Scientist: The target is a BRCT domain-containing protein from Rhodoferax, possibly just one domain of it, and the binder is a nanobody, numbered sequentially along its chain.

Target: MLSPKLLRILRSKSPFTEDQISQLTENDGWNWVYTNLSPRKQKQSGSEICFTGFGINDKAELSLKAAEAGLHVVGSVTKGLVFLCVGENPGYSKIAKAQDQNVQLLDAPQFLNLIETGELP

Starting nanobody: EVQLVESGGGLVQAGGFLRLSCELRGSIFNLGPVAWFRQAPGKEREFVAGMNGDGNTFEFVKGRFTISRDNAKSTVYLQMSSLKPEDTAIYFCARAGGGWRDLLYDSFRYWGRGTQVTVSS

A model of the two together, with the target as the first chain:
Amino acid sequence: MLSPKLLRILRSKSPFTEDQISQLTENDGWNWVYTNLSPRKQKQSGSEICFTGFGINDKAELSLKAAEAGLHVVGSVTKGLVFLCVGENPGYSKIAKAQDQNVQLLDAPQFLNLIETGELP
Amino acid sequence: EVQLVESGGGLVQAGGFLRLSCELRGSIFNLGPVAWFRQAPGKEREFVAGMNGDGNTFEFVKGRFTISRDNAKSTVYLQMSSLKPEDTAIYFCARAGGGWRDLLYDSFRYWGRGTQVTVSS
């Protein structure tokens, strides 16, 4: 019943069994595709993270990885900041402000492990 | 380590209600997708409901099961209503690994032990 293109996508990407796929309507199947397989980086309300003490290229690379993992990258220690990732030459005012707000501090290896595994340091 | 602990299962009459809970320990709760799966005797495990990293939900049991979460308690819920004997199964909570944002086949890395739901006629 589903179109051949939708069937191929659902079989290769979705968490559904063959029996479940056979029960979907075309509209429900495409709804799943549109909400879960968009290549665009959806604006989202993930936990905020700020990077300090990194060179421009490293900060850009880490920021991209954070965004891909669902985190919201911000440029300062906001009221809602959850993580401050600290590099070699951090801004001391940012660290002090983050500590005053009980923000979790991470180094780069800890951040990379967090986005890979989901484990808190 | 990342640990998922399900609760709320049990025996219920057809037409009844249950709320399943899944506490996520050692994980960034709002970082990635979470989902409920179920497995009945002699059947393969199947998707029930999920919430992706953007907060969008997909519920396979339309109109009867709803997924939600409580960030303050690091807990995901499955609200089950109008229960039928065919809903009898072990229900598993699952969480995607870090870096995943969508409800994809290969993304679910962490699984709970499951909680039994039995619906009698």

Where does it sit?

Colleague: Its framework and CDR2 cover the target's P15, F16, Q20 and W32, while CDR3 reaches K13 and N36 and joins CDR1 along L114 to L120. All structures and outcomes here are computed, and none has been tested experimentally.

Scientist: The opening round changes the binder with D54H, F58E and G99I. F58 rests against the target's F16 and W32, G99 grazes E68, and D54 has no regular partner. What happens?

Colleague: It is predicted to bind far more weakly, with no reliable placement, so the start remains the running best. Putting a charge against aromatic rings may be costly, though any of the changes could contribute.

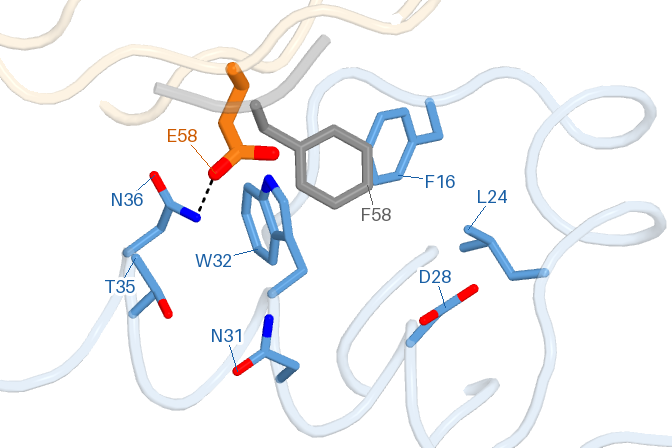
F58E near the target's F16 and W32, with the old side chain gray, the new one orange and target residues blue. These views use one predicted model apiece and draw its polar contacts as dashes; the text counts only contacts that most of the models share.

Scientist: Next come L31I in CDR1 and D102H, L103E and L104Y in CDR3. D102 and L103 contact the target's N36, while L31 and L104 make only glancing contacts.

Colleague: Predicted binding is about the same, so none is kept. H102 reaches the target's L37 and S38 as well, but E103 loses N36. Gains and losses may cancel.

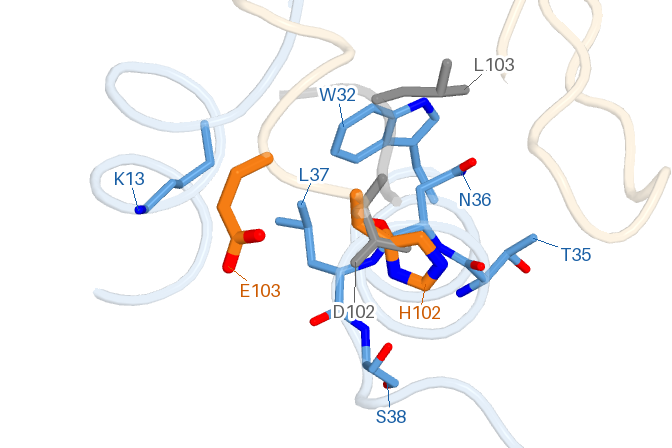
D102H and L103E beside the target's N36, L37 and S38.

Scientist: What about Y110D alone? That CDR3 tyrosine lies against the target's T117 and hydrogen-bonds to its backbone.

Colleague: The design is predicted to bind more weakly. D110 holds no lasting contact, probably because aspartate is too short, and the target's nearby acidic residues may repel it.

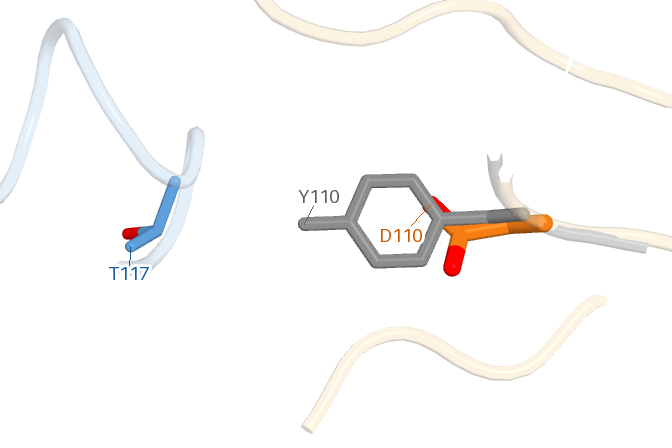
Y110D with the target's T117.

Scientist: Now F58I, G98K and L103R. F58 meets the target's F16 and W32, while the backbones of G98 and L103 bond to E116 and N36.

Colleague: This one is predicted to bind much more weakly, and its position is uncertain. Losing a ring or crowding those backbone bonds could be responsible.

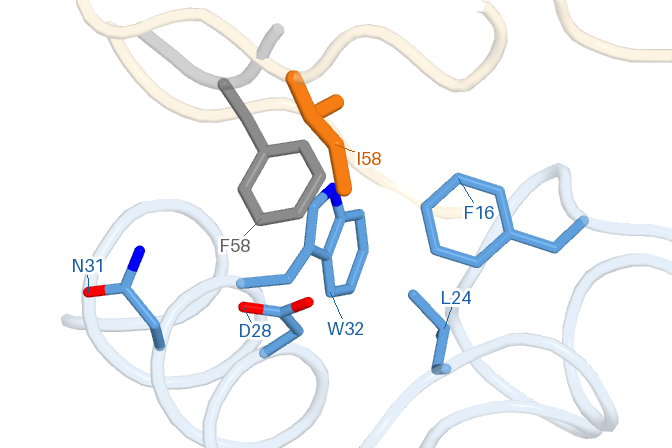
F58I among the target's F16, L24 and W32.

Scientist: And G99S, D102Y and L104I, all in CDR3? G99 skims the target's E68, D102 touches N36, and L104 brushes K13, W32 and L37.

Colleague: It is predicted to bind more tightly and becomes the running best. Y102 covers N36 and L37, I104 settles against K13 and L37, and S99 grazes I115. Better nonpolar contact around L37 is a plausible shared reason.

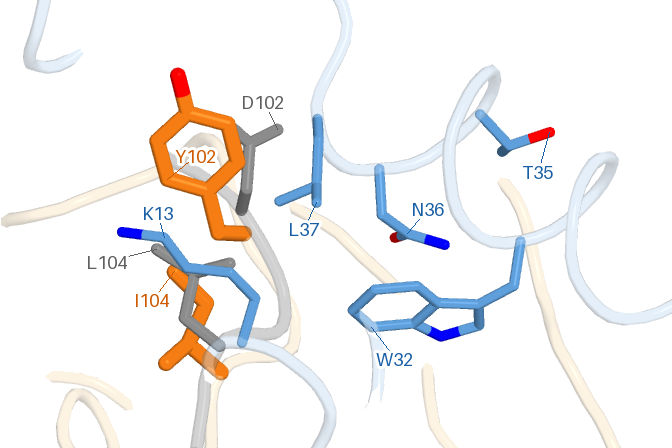
D102Y and L104I around the target's K13, N36 and L37.

Scientist: From there, L31I, F58V, W100R and Y102L? L31 now touches the target's L71, F58 and Y102 sit as before, and W100 has no regular partner.

Colleague: It is predicted to bind far more weakly, without a trustworthy arrangement. Every round replacing F58 has gone this way, suggesting its ring matters, though it never changes alone.

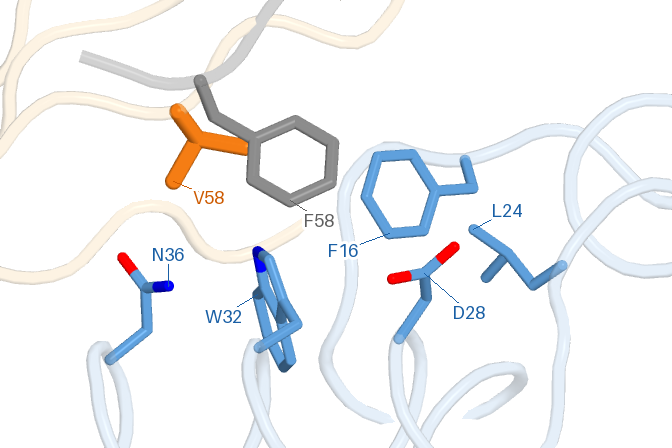
F58V facing the target's F16 and W32.

Scientist: Take L31P, G97N, Y102K and R109E. L31 contacts the target's L71, Y102 covers N36 and L37, R109 meets T117, and G97 skims it.

Colleague: Again the design is predicted to bind much more weakly. N97 gains T117, but P31 and E109 lose their partners and K102 keeps only a light touch. Proline may also distort CDR1.

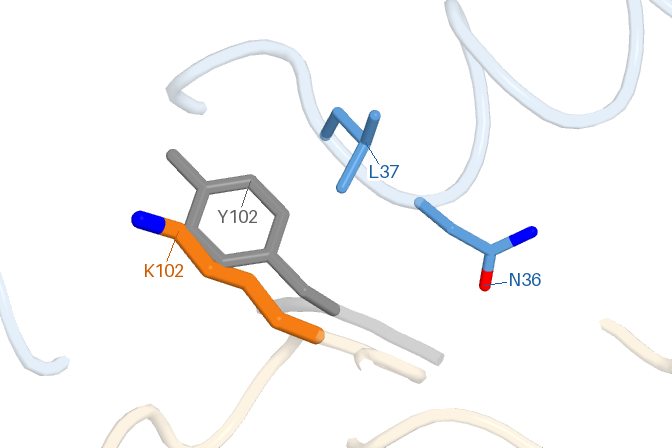
Y102K beside the target's N36 and L37.

Scientist: How do W100F, R101Y and I104W fare? W100 lacks a partner, R101 lies against the target's R40 and E68, and I104 against K13 and L37.

Colleague: Predicted binding holds level, so the running best stays. F100 bonds to A69 backbone to backbone, Y101 touches G70, and W104 bonds to N36's backbone. These seem to trade for the old contacts.

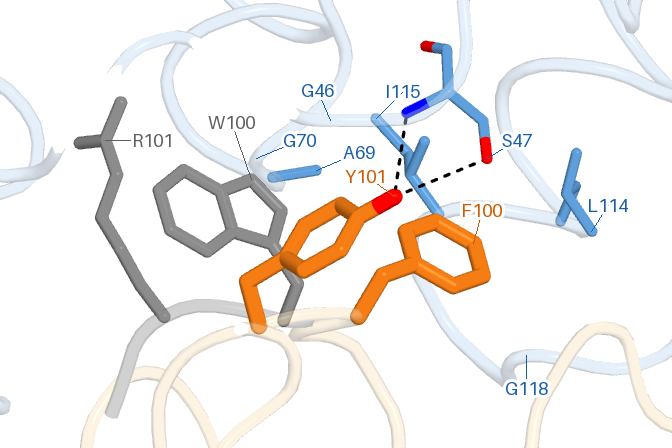
R101Y and W100F near the target's A69 and G70, with the old binder laid onto the new pose.

Scientist: And W100R by itself, replacing that unengaged tryptophan?

Colleague: Predicted binding is essentially unchanged, and it isn't kept. R100 only grazes the target's E116, so this side chain seems to contribute little here.

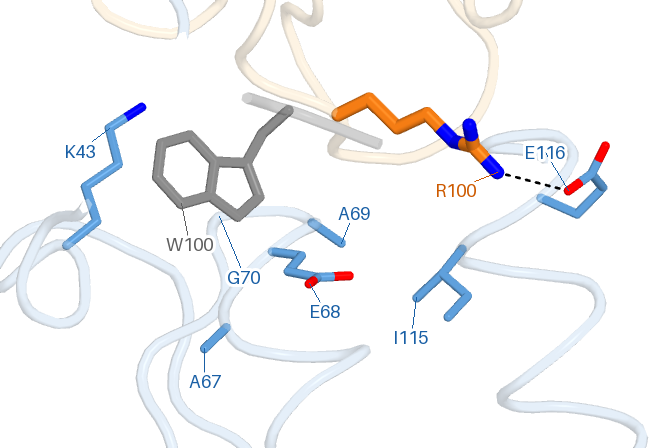
W100R near the target's E68 and E116.

Scientist: Next are G53A in CDR2, Y102K and I104V. G53 has no partner, while Y102 and I104 flank the target's L37.

Colleague: There is little difference in predicted binding, and nothing carries forward. A53 stays free, K102 disengages, and V104 retains only K13. So covering L37 appears dispensable, and Y102K alone probably doesn't explain the earlier drop.

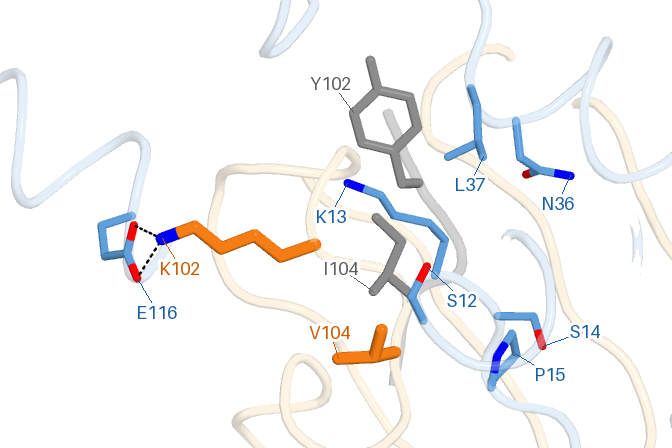
I104V and Y102K near the target's K13 and L37.

Scientist: What of S27Y, L31I, G97S and R101G? S27 in CDR1 bonds to the target's L120 backbone, L31 touches L71, G97 skims E116, and R101 meets R40 and E68.

Colleague: The result is predicted to bind far more weakly. The binder shifts, Y27 moves to G118, I31 and G101 lack partners, and the binder's F29 loses several contacts. Disturbing CDR1 may be part of the cost.

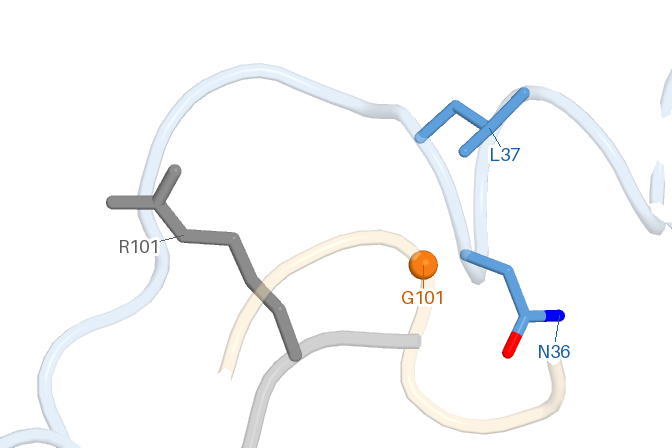
R101G with the target's N36 and L37, the old binder laid onto the new pose.

Scientist: Then G53K, D54A, G98T and Y110H? G53 is free, D54 forms a salt bridge with the target's R40, G98 bonds to E116, and Y110 to T117 and E119.

Colleague: That is predicted to bind more weakly. The binder moves, K53 and A54 make only faint contacts, and T98 and H110 make no lasting ones. The lost hydrogen bonds likely matter, consistent with Y110D.

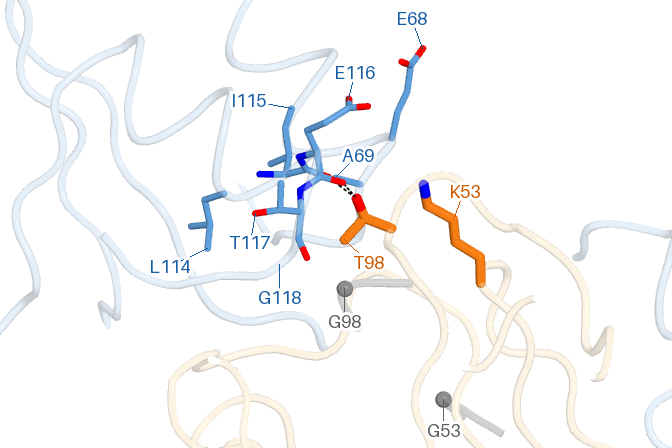
G98T and G53K near the target's E68, E116 and T117.

Scientist: Consider S27A, L31T, D54E and L103G. The old residues contact the target's L120, L71, R40 and N36, respectively.

Colleague: This too is predicted to bind more weakly. A27 bonds to G118 instead, E54 swaps the salt bridge for contact with S45, and T31 and G103 merely brush the surface. Smaller side chains may leave gaps.

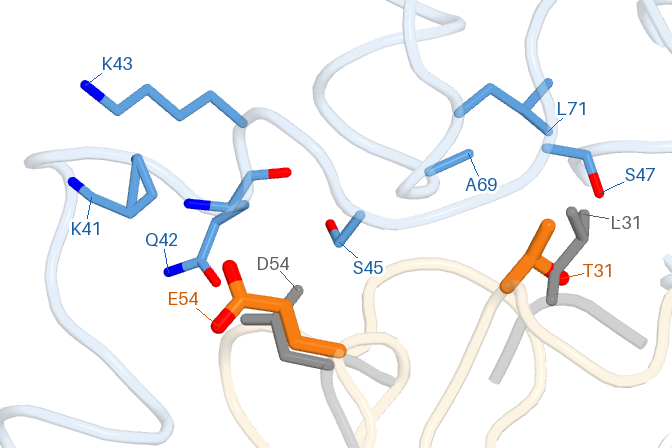
D54E and L31T near the target's S45 and L71.

Scientist: What about just L31R, replacing the leucine against the target's L71?

Colleague: It is predicted to bind more tightly and is the new running best. R31 only skims S47 and V82, the binder's F29 gains V82, and D54 loses its salt bridge. The gain belongs to this change, but the contacts don't explain it.

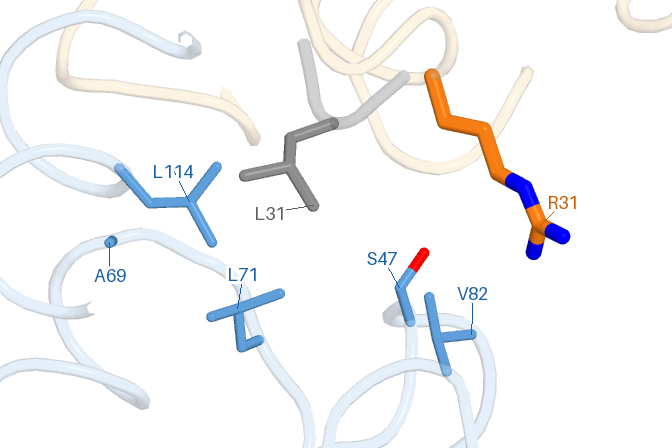
L31R near the target's S47, L71 and V82.

Scientist: On that design come P33A in CDR1, W100R, Y105R and S107N. P33 and S107 are free, W100 now nestles against the target's L71, F83, L114 and G118, and Y105 touches P15.

Colleague: The combination is predicted to bind more tightly and takes over as the running best. The binder shifts, and R105 hydrogen-bonds to the backbone from R11 through S14 while keeping P15. Arginine suits exposed carbonyls at a helix end, so it may drive the gain, though it isn't isolated. R100 makes only light contacts, and A33 and N107 stay free.

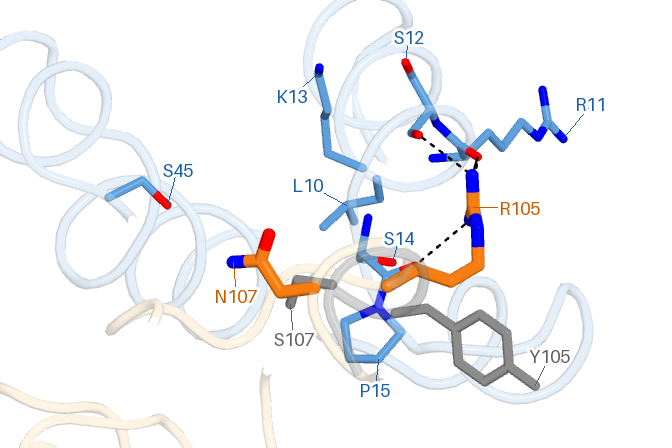
Y105R and S107N near the target's R11 to P15, with the old binder laid onto the new pose.

Scientist: Now L103M, R105D, N107G and R109D. L103 bonds through its backbone to the target's W32 and N36, R105 holds that helix end, N107 is free, and R109 grazes E68.

Colleague: It is predicted to bind much more weakly, in a shifted position. M103 preserves its contacts, but D105 keeps only the K13 backbone bond and a contact with S14. Aspartate cannot donate hydrogen bonds as arginine does, which likely contributes.

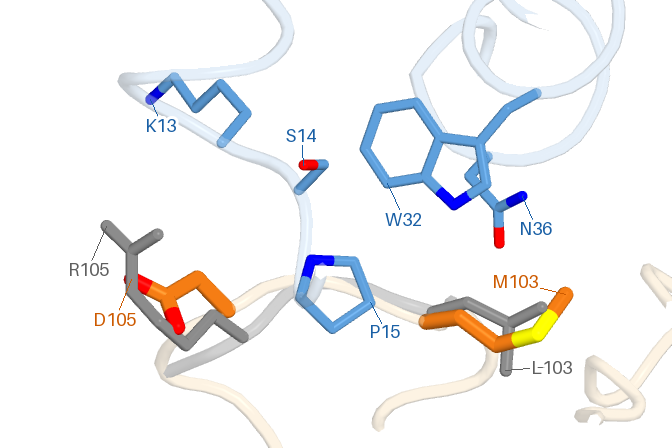
R105D and L103M near the target's K13, W32 and N36, with the old binder laid onto the new pose.

Scientist: And G26D, L103N and I104K? G26 in CDR1 skims the target's T117 to E119, L103 holds W32 and N36, and I104 touches L37.

Colleague: These are predicted to make it bind far more weakly. The binder shifts, and K104 gains backbone bonds to S12 and K13, but D26 disengages and both N103 and the binder's N52 lose their bonds to N36. Loosening that anchor may outweigh the gains.

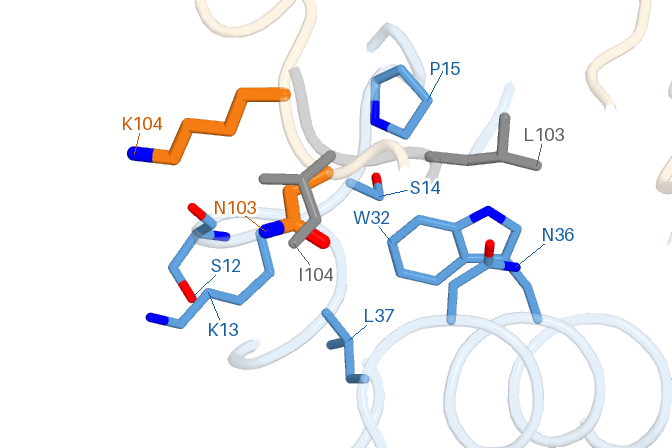
I104K and L103N near the target's S12, K13 and N36, with the old binder laid onto the new pose.

Scientist: Which design comes out best overall?

Colleague: The one carrying L31R, P33A, G99S, W100R, D102Y, L104I, Y105R and S107N. It is predicted to bind far more tightly than the start, with moderate confidence in its interface.

Final nanobody: EVQLVESGGGLVQAGGFLRLSCELRGSIFNRGAVAWFRQAPGKEREFVAGMNGDGNTFEFVKGRFTISRDNAKSTVYLQMSSLKPEDTAIYFCARAGGSRRYLIRDNFRYWGRGTQVTVSS

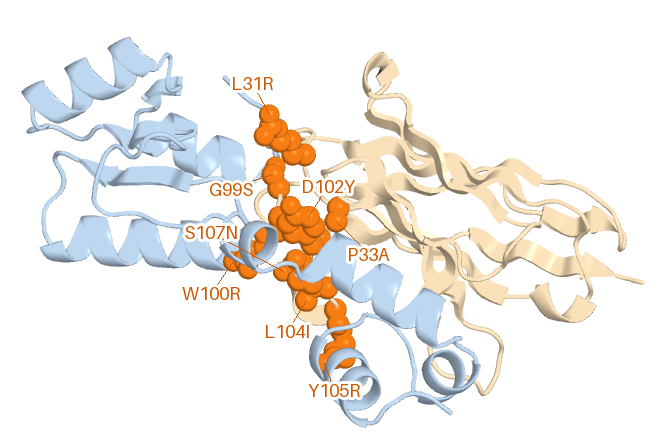
The whole final complex, target pale blue and binder pale orange, with side chains that differ from the start as orange spheres.

Scientist: So what does this target want?

Colleague: The predictions favor aromatic binder residues F47, F58 and F60 over the target's P15, F16, L24 and W32, with K62 pairing with D28. They favor N52 and a nonpolar residue at 103 against the target's N36, and arginine at 105 for the backbone from R11 to S14. Tyrosine suits 110 and arginine suits 31, while 100, 102 and 104 are more tolerant. Avoid aspartate at 110 and, on evidence from combined changes only, replacing F58, enlarging G98, or putting acidic residues at 105 or 109.